The target is a YlxP-like protein from Bacillales, or possibly one domain of it: MIGAVHCECLIYQAQSLKEKRAVLKSITARLKQKLNVSAAEMDYQNLWQRTAISVVTINQEKSIVEKELQAALDMIDQMPEIERTVTEYEWL

The starting binder is a nanobody (VHH) of 123 residues: DVQLVESGGGLVQPGGSLRLSCAASGFTISDYAVGWFRQAPGKEREFIGGIKAKKGSTYYAVSVKGRFTISRDNSKNTLYLQMNSLRPEDTAVYYCAAIDPYRRSSDGNDFYWGQGTLVTVSS

Computed backbone of the complex, before any changes:
């Protein structure tokens, strides 16, 4: 089972692409370090306070995929400078 | 039209307190992420703190944490900044800002900005 979660996020304090990219680098690195996932910015690369992050994982059991993706969302939600808005799951 | 109007700026002595208001119109303040920035003469505008759109929790820059409090009154559609223990380094033009969690621009900045209110901390 391959599962992904696609989220749009706000990054409140960013007033430049450089500041946004630093936040994105931090969260995607932490996701990949702590979880069995791949993560990347998939849209809004030219906006300063918005991003679209996708997280993908694979496991034999769907319930394990769901748990890993939820853990990724929880990690994003713990960052004080980020607010997750739109969230959509995808099963492949 | 989205509009933000700050008020309450002025001269205050070091150690004093001041409360800024930001009246919002053209949108419901509880539906947006809202916050405060400031810009001292010759410096880049810096983030002070804000209130998240969905969760409603607050977030503060390290430089003001413990001294400044952000709140909103949804019935008055108004954002507040309570500033305590003011220092000369807090002298700046203070701006409120809002961002629609769902509408986006084509590039760059997504904030709606107020015109600013001047706070001077001096003896």
């Amino acid at each position: 089972m391959i599962g992904a979660v696609h989220c749009e996020c706000l990054i409140y304090q960013a007033q430049s692409l450089k500041e946004k990219r630093a936040v994105l680098k931090s969260i995607t690195a932490r996701l990949k370090q702590k979880l069995n996932v791949s993560a990347a910015e998939m849209d809004y690369q030219n906006l300063w306070q918005r991003t679209a992050i996708s997280v993908v994982t694979i496991n034999q059991e769907k319930s394990i995929v769901e748990k890993e993706l939820q853990a990724a969302l929880d990690m994003i939600d713990q960052m004080p400078e980020i607010e997750r808005t739109v969230t959509e799951y995808e099963w492949l | 039209d989205v509009q933000l109007v700050e008020s309450g700026g002025g001269l205050v002595q070091p150690g004093g307190s001041l409360r800024l208001s930001c009246a919002a119109s053209g949108f419901t303040i509880s539906d947006y992420a809202v916050g405060w920035f400031r810009q001292a003469p010759g410096k880049e505008r810096e983030f002070i703190g804000g209130i998240k759109a969905k969760k409603g929790s607050t977030y503060y820059a390290v430089s003001v944490k413990g001294r400044f409090t952000i709140s909103r009154d949804n019935s008055k559609n108004t954002l507040y900044l309570q500033m305590n223990s003011l220092r000369p380094e807090d002298t700046a033009v203070y701006y409120c800002a809002a961002i629609d969690p769902y509408r986006r621009s084509s590039d760059g900045n997504d904030f709606y900005w107020g015109q600013g209110t001047l706070v001077t901390v001096s003896s």

The site spans three stretches of the target: Leu10 to Gln15, Tyr44 to Arg50, and Pro80 to Val86. The nanobody's framework and CDR1 meet the first, CDR3 covers the second and reaches the other two, and CDR2 lies mainly against the third. Residues are numbered sequentially along each chain, without an antibody scheme. All structures and binding outcomes here are computational estimates, and none has been measured.

## Round 1: P101Q

Pro101 in CDR3 hydrogen-bonds through its backbone to the target's Arg50. With glutamine in its place, the nanobody is less likely to bind, by the model, and the starting design is retained. The variant cannot be placed reliably on the target. Proline restricts the backbone, so it may hold the loop in a shape that suits Arg50.

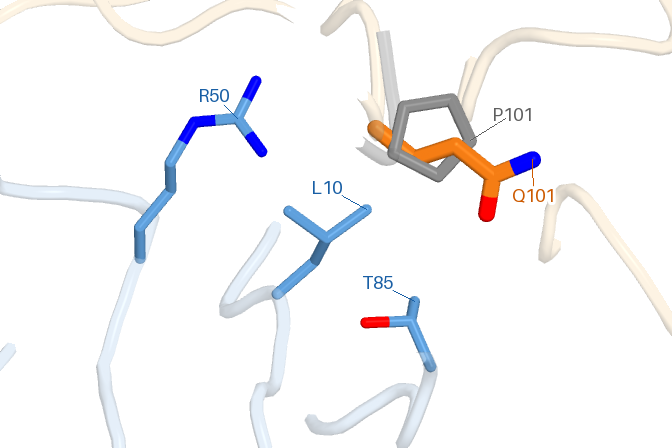
P101Q, with the old side chain in gray, the new one in orange, and the target's Leu10, Arg50 and Thr85 in blue. The close-ups each come from a single predicted structure, whose polar contacts are dashed; the text follows the consensus of the predictions, so the two can differ.

## Round 2: A33Y

Tyrosine replaces Ala33 of CDR1, which rests against the target's Tyr12. The substitution is predicted to be harmful and is dropped. The new ring reaches the target's Leu10 and Glu83 as well as Tyr12, but CDR2 loses hydrogen bonds to target Thr85 and Glu83, and the binder's Ile99 leaves target Arg50. The added bulk probably displaces its neighbors.

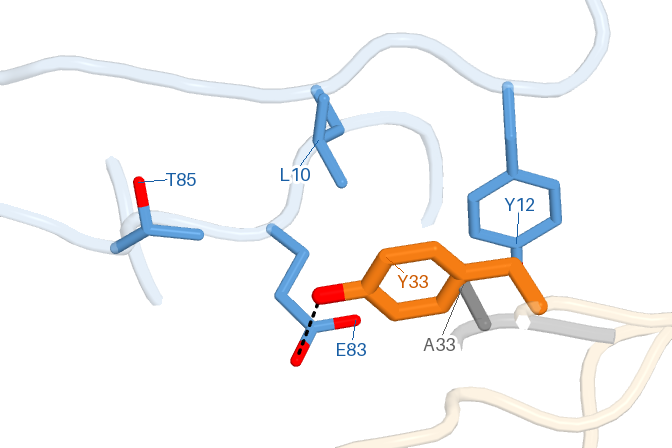
A33Y beside the target's Leu10, Tyr12, Glu83 and Thr85.

## Round 3: F111L

Phe111 of CDR3, lying against the target's Tyr12 and Gln49, becomes leucine. The variant is superior by the score and becomes the best design so far. Leucine keeps both partners, although the binder's Lys55 loses its backbone hydrogen bond to target Glu83. The contacts do not explain the gain; a smaller hydrophobic side chain may simply fit better.

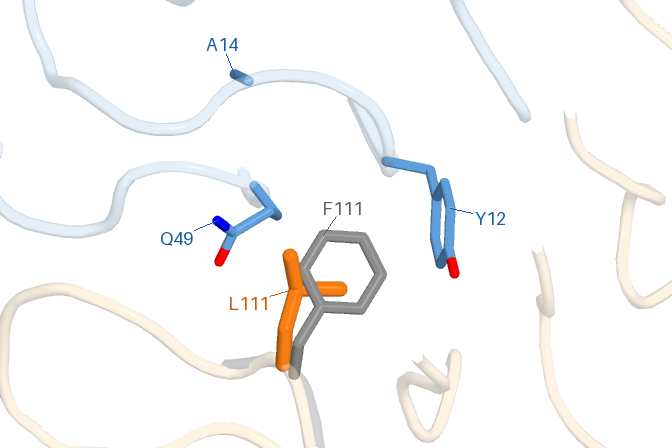
F111L with the target's Tyr12, Ala14 and Gln49.

## Round 4: K54R

In CDR2, arginine replaces Lys54, whose backbone hydrogen-bonds to the target's Glu83. This is predicted to be helpful, and it is carried forward with F111L. Arg54 keeps that bond, touches target Thr85 and hydrogen-bonds to the backbone of target Arg84. These additions may outweigh the cost of bringing two positively charged arginines close together.

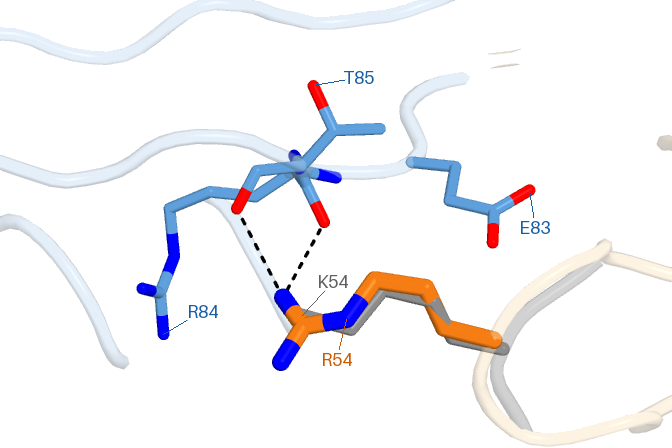
K54R alongside the target's Glu83, Arg84 and Thr85.

## Round 5: G108W

Gly108 of CDR3 forms backbone-to-backbone hydrogen bonds with the target's Asn46 and Trp48. Tryptophan here makes the design far less likely to bind, by the model, and is not kept. No dependable bound structure emerges. The close approach of the two backbones probably requires glycine's small size or its conformational freedom.

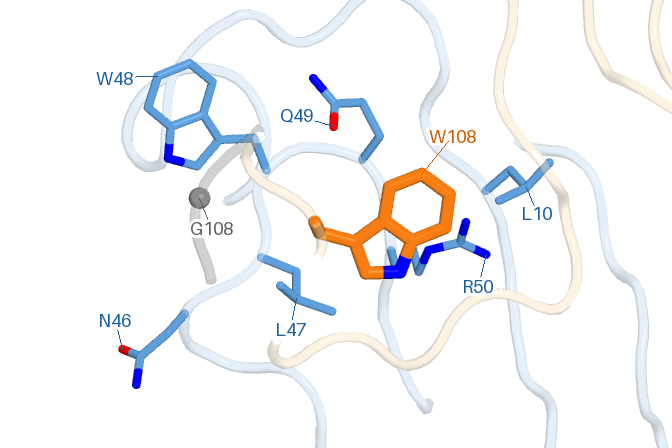
G108W laid onto the earlier design's pose, with the target's Leu10 and Asn46 through Arg50.

## Round 6: R104Y

Arg104 of CDR3, which lies against the target's Tyr44, Leu47 and Arg50, is changed to tyrosine. The two designs are comparable by the score, so arginine stays. Tyrosine touches the same residues, and the binder's Arg54 gains packing against target Glu83. Position 104 seems to contribute through a large contact surface more than through charge.

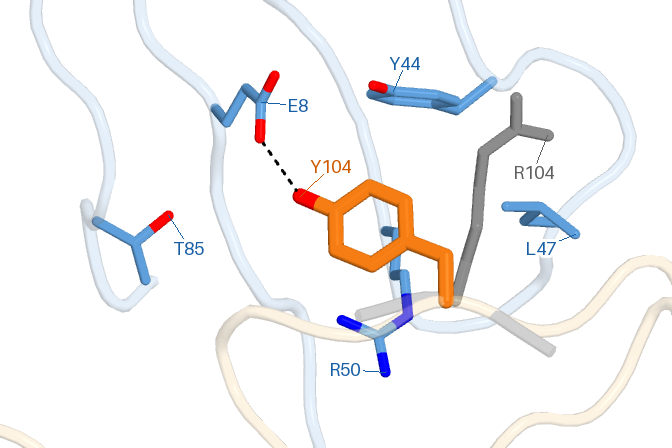
R104Y among target residues including Tyr44, Leu47 and Arg50.

## Round 7: L111N

Asparagine takes the place of the binder's Leu111, next to the target's Tyr12 and Gln49. The result is far inferior by the score, and leucine remains. Asn111 hydrogen-bonds to Gln49 but gives up the packing, and other contacts go too, including the bond from the binder's Gly108 to target Trp48. Since the side chains are similar in size, lost hydrophobicity is the likely cause.

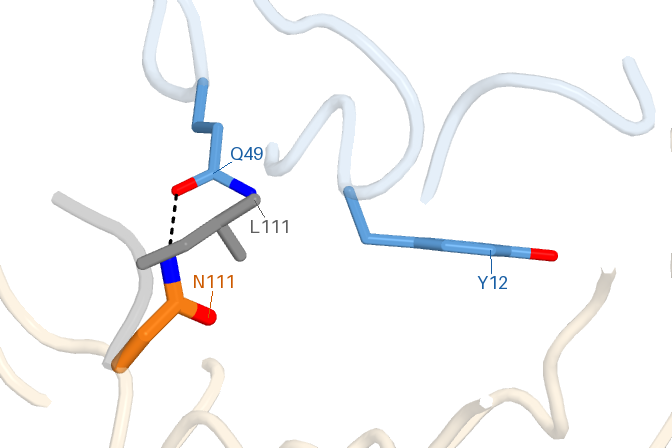
L111N next to the target's Tyr12 and Gln49.

## Round 8: S106D

Ser106 of CDR3 only grazes the target's Leu47. Substituting aspartate is predicted to be harmful, and serine is kept. The backbone of Asp106 bonds to target Asn46, and the binder's Trp113 meets target Gln15, but the binder's Gly35 and Phe37 both lose contact with target Tyr12. This suggests that a peripheral substitution can shift how the whole nanobody sits.

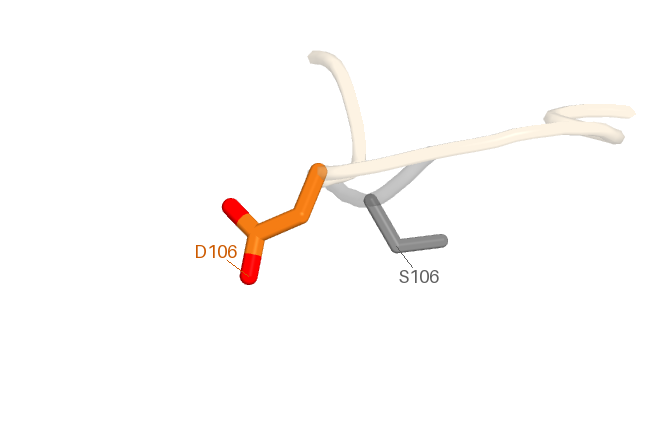
S106D, with no target residue near enough to be drawn.

## Round 9: D110F

Phenylalanine replaces Asp110 of CDR3, which forms a salt bridge with the target's Arg50 and a backbone hydrogen bond to its Gln49. By the model, binding becomes far less likely, and the variant is discarded. Its placement is too uncertain for contacts to be read. Phenylalanine cannot form a salt bridge, however, and its bulk may add to the damage.

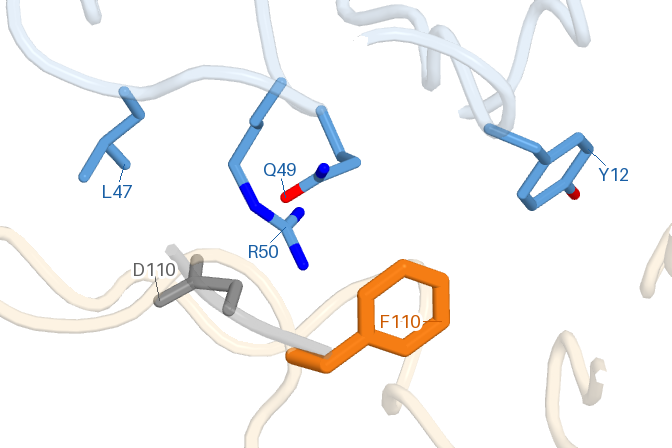
D110F with the target's Tyr12, Leu47, Gln49 and Arg50.

## Round 10: S106E

The binder's Ser106, at the fringe of target Leu47, now becomes glutamate. The substitution is predicted to be harmless but brings no gain, so it is not adopted. Glu106 makes no lasting contact with the target, and the binder's Arg54 is no longer close to target Arg84. Because glutamate is tolerated, negative charge alone is unlikely to explain the aspartate result.

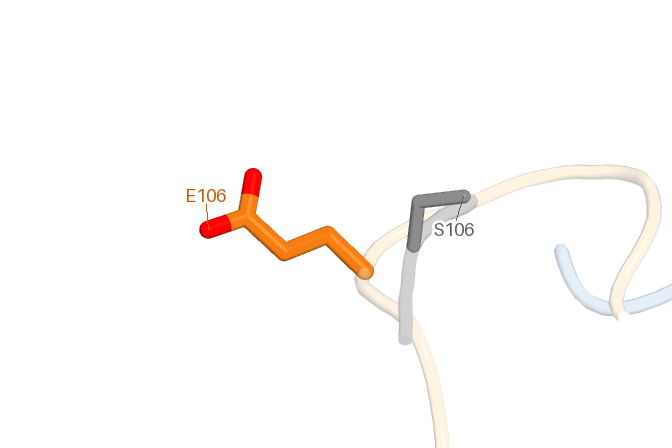
S106E, with no target residue within drawing range.

## Round 11: I99L

Ile99 of CDR3 sits against the target's Leu10, Tyr12, Gln49 and Arg50. With its isomer leucine, the nanobody is more likely to bind, by the model, making F111L + K54R + I99L the best design so far. Leu99 keeps all those partners except Arg50, and the binder's Arg54 moves away from the like charge of target Arg84. Either a better-fitting branch point or reduced repulsion could contribute, though that charge pair also separated in round 10 without benefit.

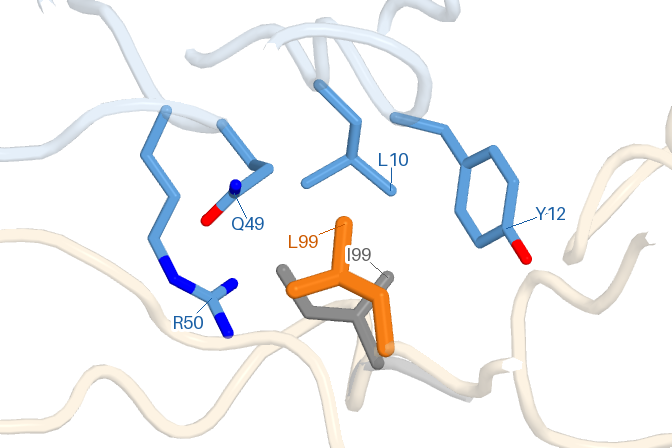
I99L amid the target's Leu10, Tyr12, Gln49 and Arg50.

## Round 12: D110T

Threonine is substituted for the binder's Asp110, which packs against and forms a salt bridge with target Arg50 while its backbone bonds to target Gln49. By the score this variant is far inferior, and aspartate stays. Thr110 keeps the backbone bond, adds another hydrogen bond to Gln49 and touches target Leu47, but loses Arg50. The binder's Arg45 and Lys52 also shed contacts. With both a small and a bulky neutral replacement faring badly, the salt bridge appears to be what matters.

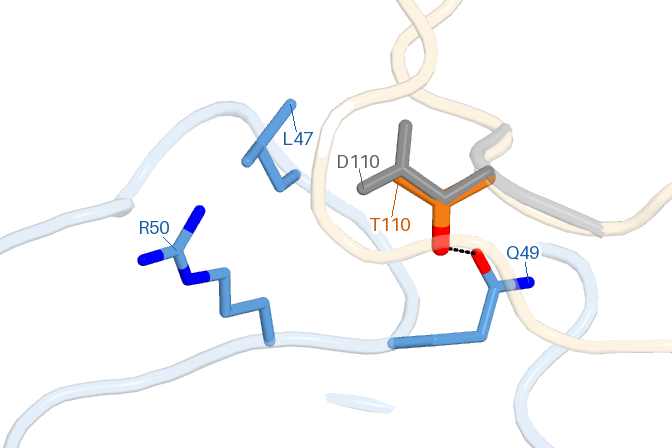
D110T beside the target's Leu47, Gln49 and Arg50.

## Round 13: N109F

Asn109 of CDR3 leans on the target's Trp48 and hydrogen-bonds to its Gln49. Changing it to phenylalanine is predicted to be very harmful, so asparagine is retained. The model finds no convincing arrangement for this complex. Phenylalanine lacks the hydrogen-bonding amide and may be too large for this closely fitted part of the loop.

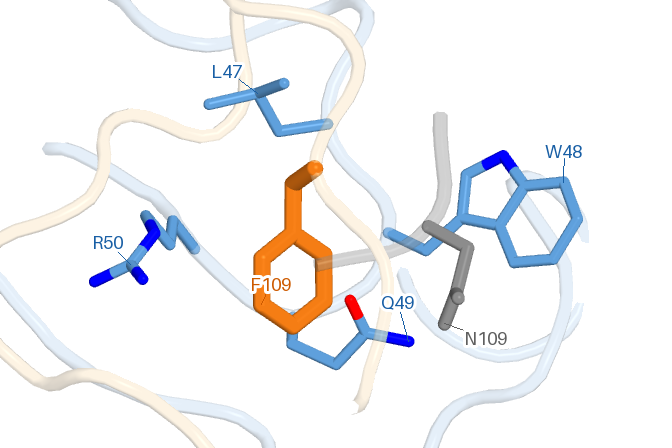
N109F superimposed on the earlier design's pose, with the target's Leu47, Trp48, Gln49 and Arg50.

## Round 14: R54T

The binder's Arg54 now bonds through its backbone to target Glu83, and both touches target Thr85 and bonds to that residue's backbone. With threonine instead, the design is about as likely to bind, by the model, and arginine remains. Thr54 keeps the bond to Glu83 and trades the Thr85 contacts for packing and a further hydrogen bond with Glu83. Positive charge therefore seems unnecessary here.

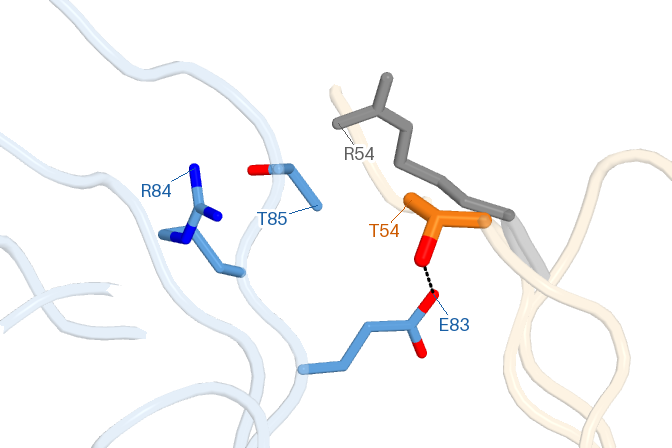
R54T with the target's Glu83, Arg84 and Thr85.

## Round 15: A53K

Lysine replaces Ala53 of CDR2, whose backbone hydrogen-bonds to the target's Glu83. The variant is far inferior by the score and is set aside. The backbone bond survives, but no salt bridge to Glu83 appears. Meanwhile the binder's Arg45, Arg54 and Tyr102 lose contacts with the target's Gln15, Thr85 and Val86, respectively. The long side chain may unsettle the surrounding loops.

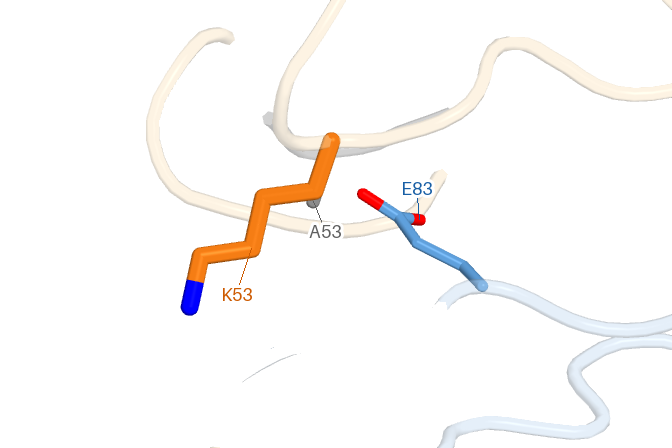
A53K and the target's Glu83.

## Round 16: S106M

Methionine is tried in place of the binder's Ser106, which has only a faint contact with target Leu47. The predicted effect is neutral, and serine stays. Met106 likewise just brushes Leu47, while the binder's Lys52 loses a hydrogen bond to the backbone of target Met79. The extra hydrophobic surface apparently finds little to cover.

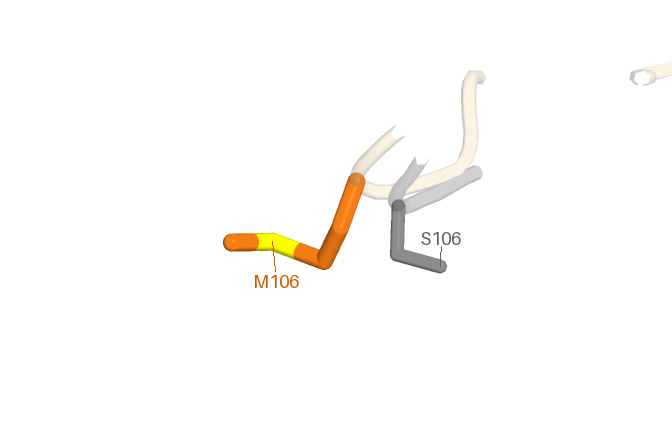
S106M, with no target residue close enough to appear.

## Round 17: L111F

The binder's Leu111, still against the target's Tyr12 and Gln49, reverts to phenylalanine. The reversion is predicted to be very harmful, and leucine is kept. Phe111 has the same partners, but target Tyr12 loses the binder's Gly35 and Phe37 and meets its Lys52 and Ala53 instead. The larger ring may push Tyr12 toward CDR2. The penalty exceeds the gain in round 3, suggesting that leucine matters more once K54R and I99L are present.

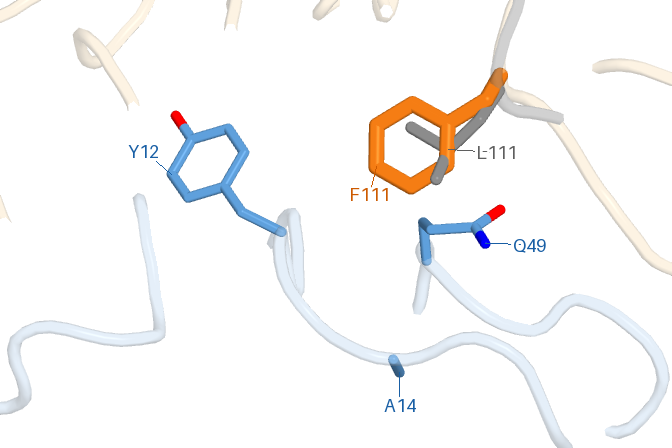
L111F near the target's Tyr12, Ala14 and Gln49.

## Round 18: A98M

Ala98 of CDR3, in marginal contact with the target's Tyr12, becomes methionine. The design is inferior by the score, so alanine is retained. Met98 engages Tyr12 no more closely. The binder's Asp107 gains a backbone bond to target Trp48, but its Asp100 loses one to target Arg50, and packing is lost at target Gln15 and Val86. The larger residue probably disturbs the base of CDR3.

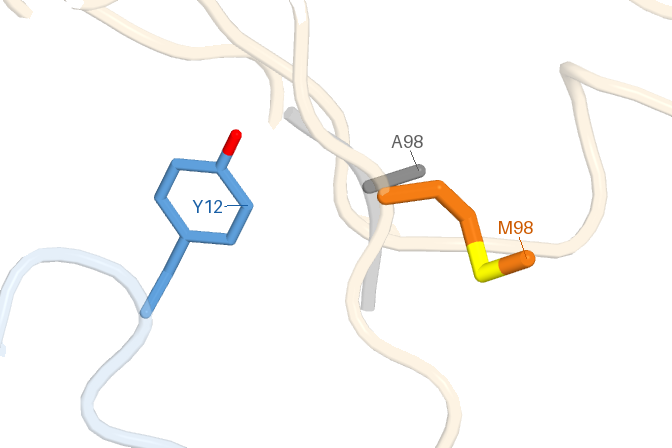
A98M and the target's Tyr12.

## The final design and what the target favors

The best design overall is K54R + I99L + F111L, which by the model is far more likely to bind than the starting nanobody and has a confidently predicted interface.

Its sequence is: DVQLVESGGGLVQPGGSLRLSCAASGFTISDYAVGWFRQAPGKEREFIGGIKARKGSTYYAVSVKGRFTISRDNSKNTLYLQMNSLRPEDTAVYYCAALDPYRRSSDGNDLYWGQGTLVTVSS

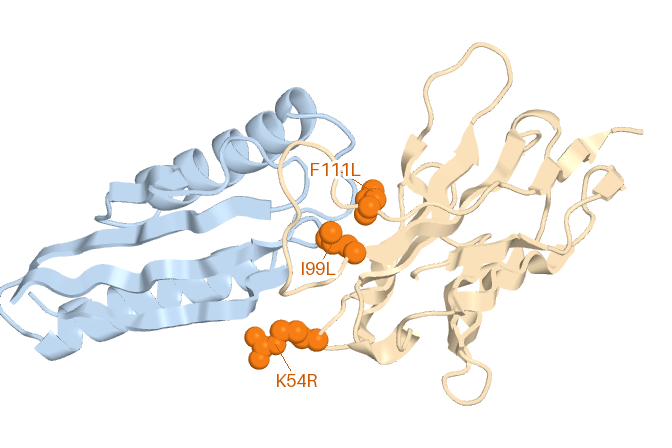
The final complex, with the target in pale blue, the binder in pale orange, and the side chains of K54R + I99L + F111L as orange spheres.

Around the target's Tyr12 and Gln49, the predictions favor medium-sized aliphatic side chains, with leucine at binder positions 99 and 111. At 111, both an aromatic ring and a polar amide are disfavored. The binder's Ala33, Phe37 and Phe47 complete the packing around Tyr12, although the two phenylalanines were not varied.

Along the target's Asn46 to Arg50, the predictions favor a closely fitted CDR3: Pro101, probably for loop shape, Gly108 for backbone pairing, Asn109 for its hydrogen bond to target Gln49, and Asp110 for its salt bridge with target Arg50. Near the target's Glu83 and Thr85, they favor a small residue at binder position 53 and arginine or threonine at 54. Binder position 104 accepts arginine or tyrosine, and 106 tolerates serine, glutamate or methionine, but not aspartate.

The changes to avoid, by these predictions, are added bulk at binder positions 33, 53, 98, 108 and 109, and loss of the negative charge at 110. New local contacts often come at the expense of others across the interface, so the favored substitutions are modest changes of shape that preserve the existing polar network.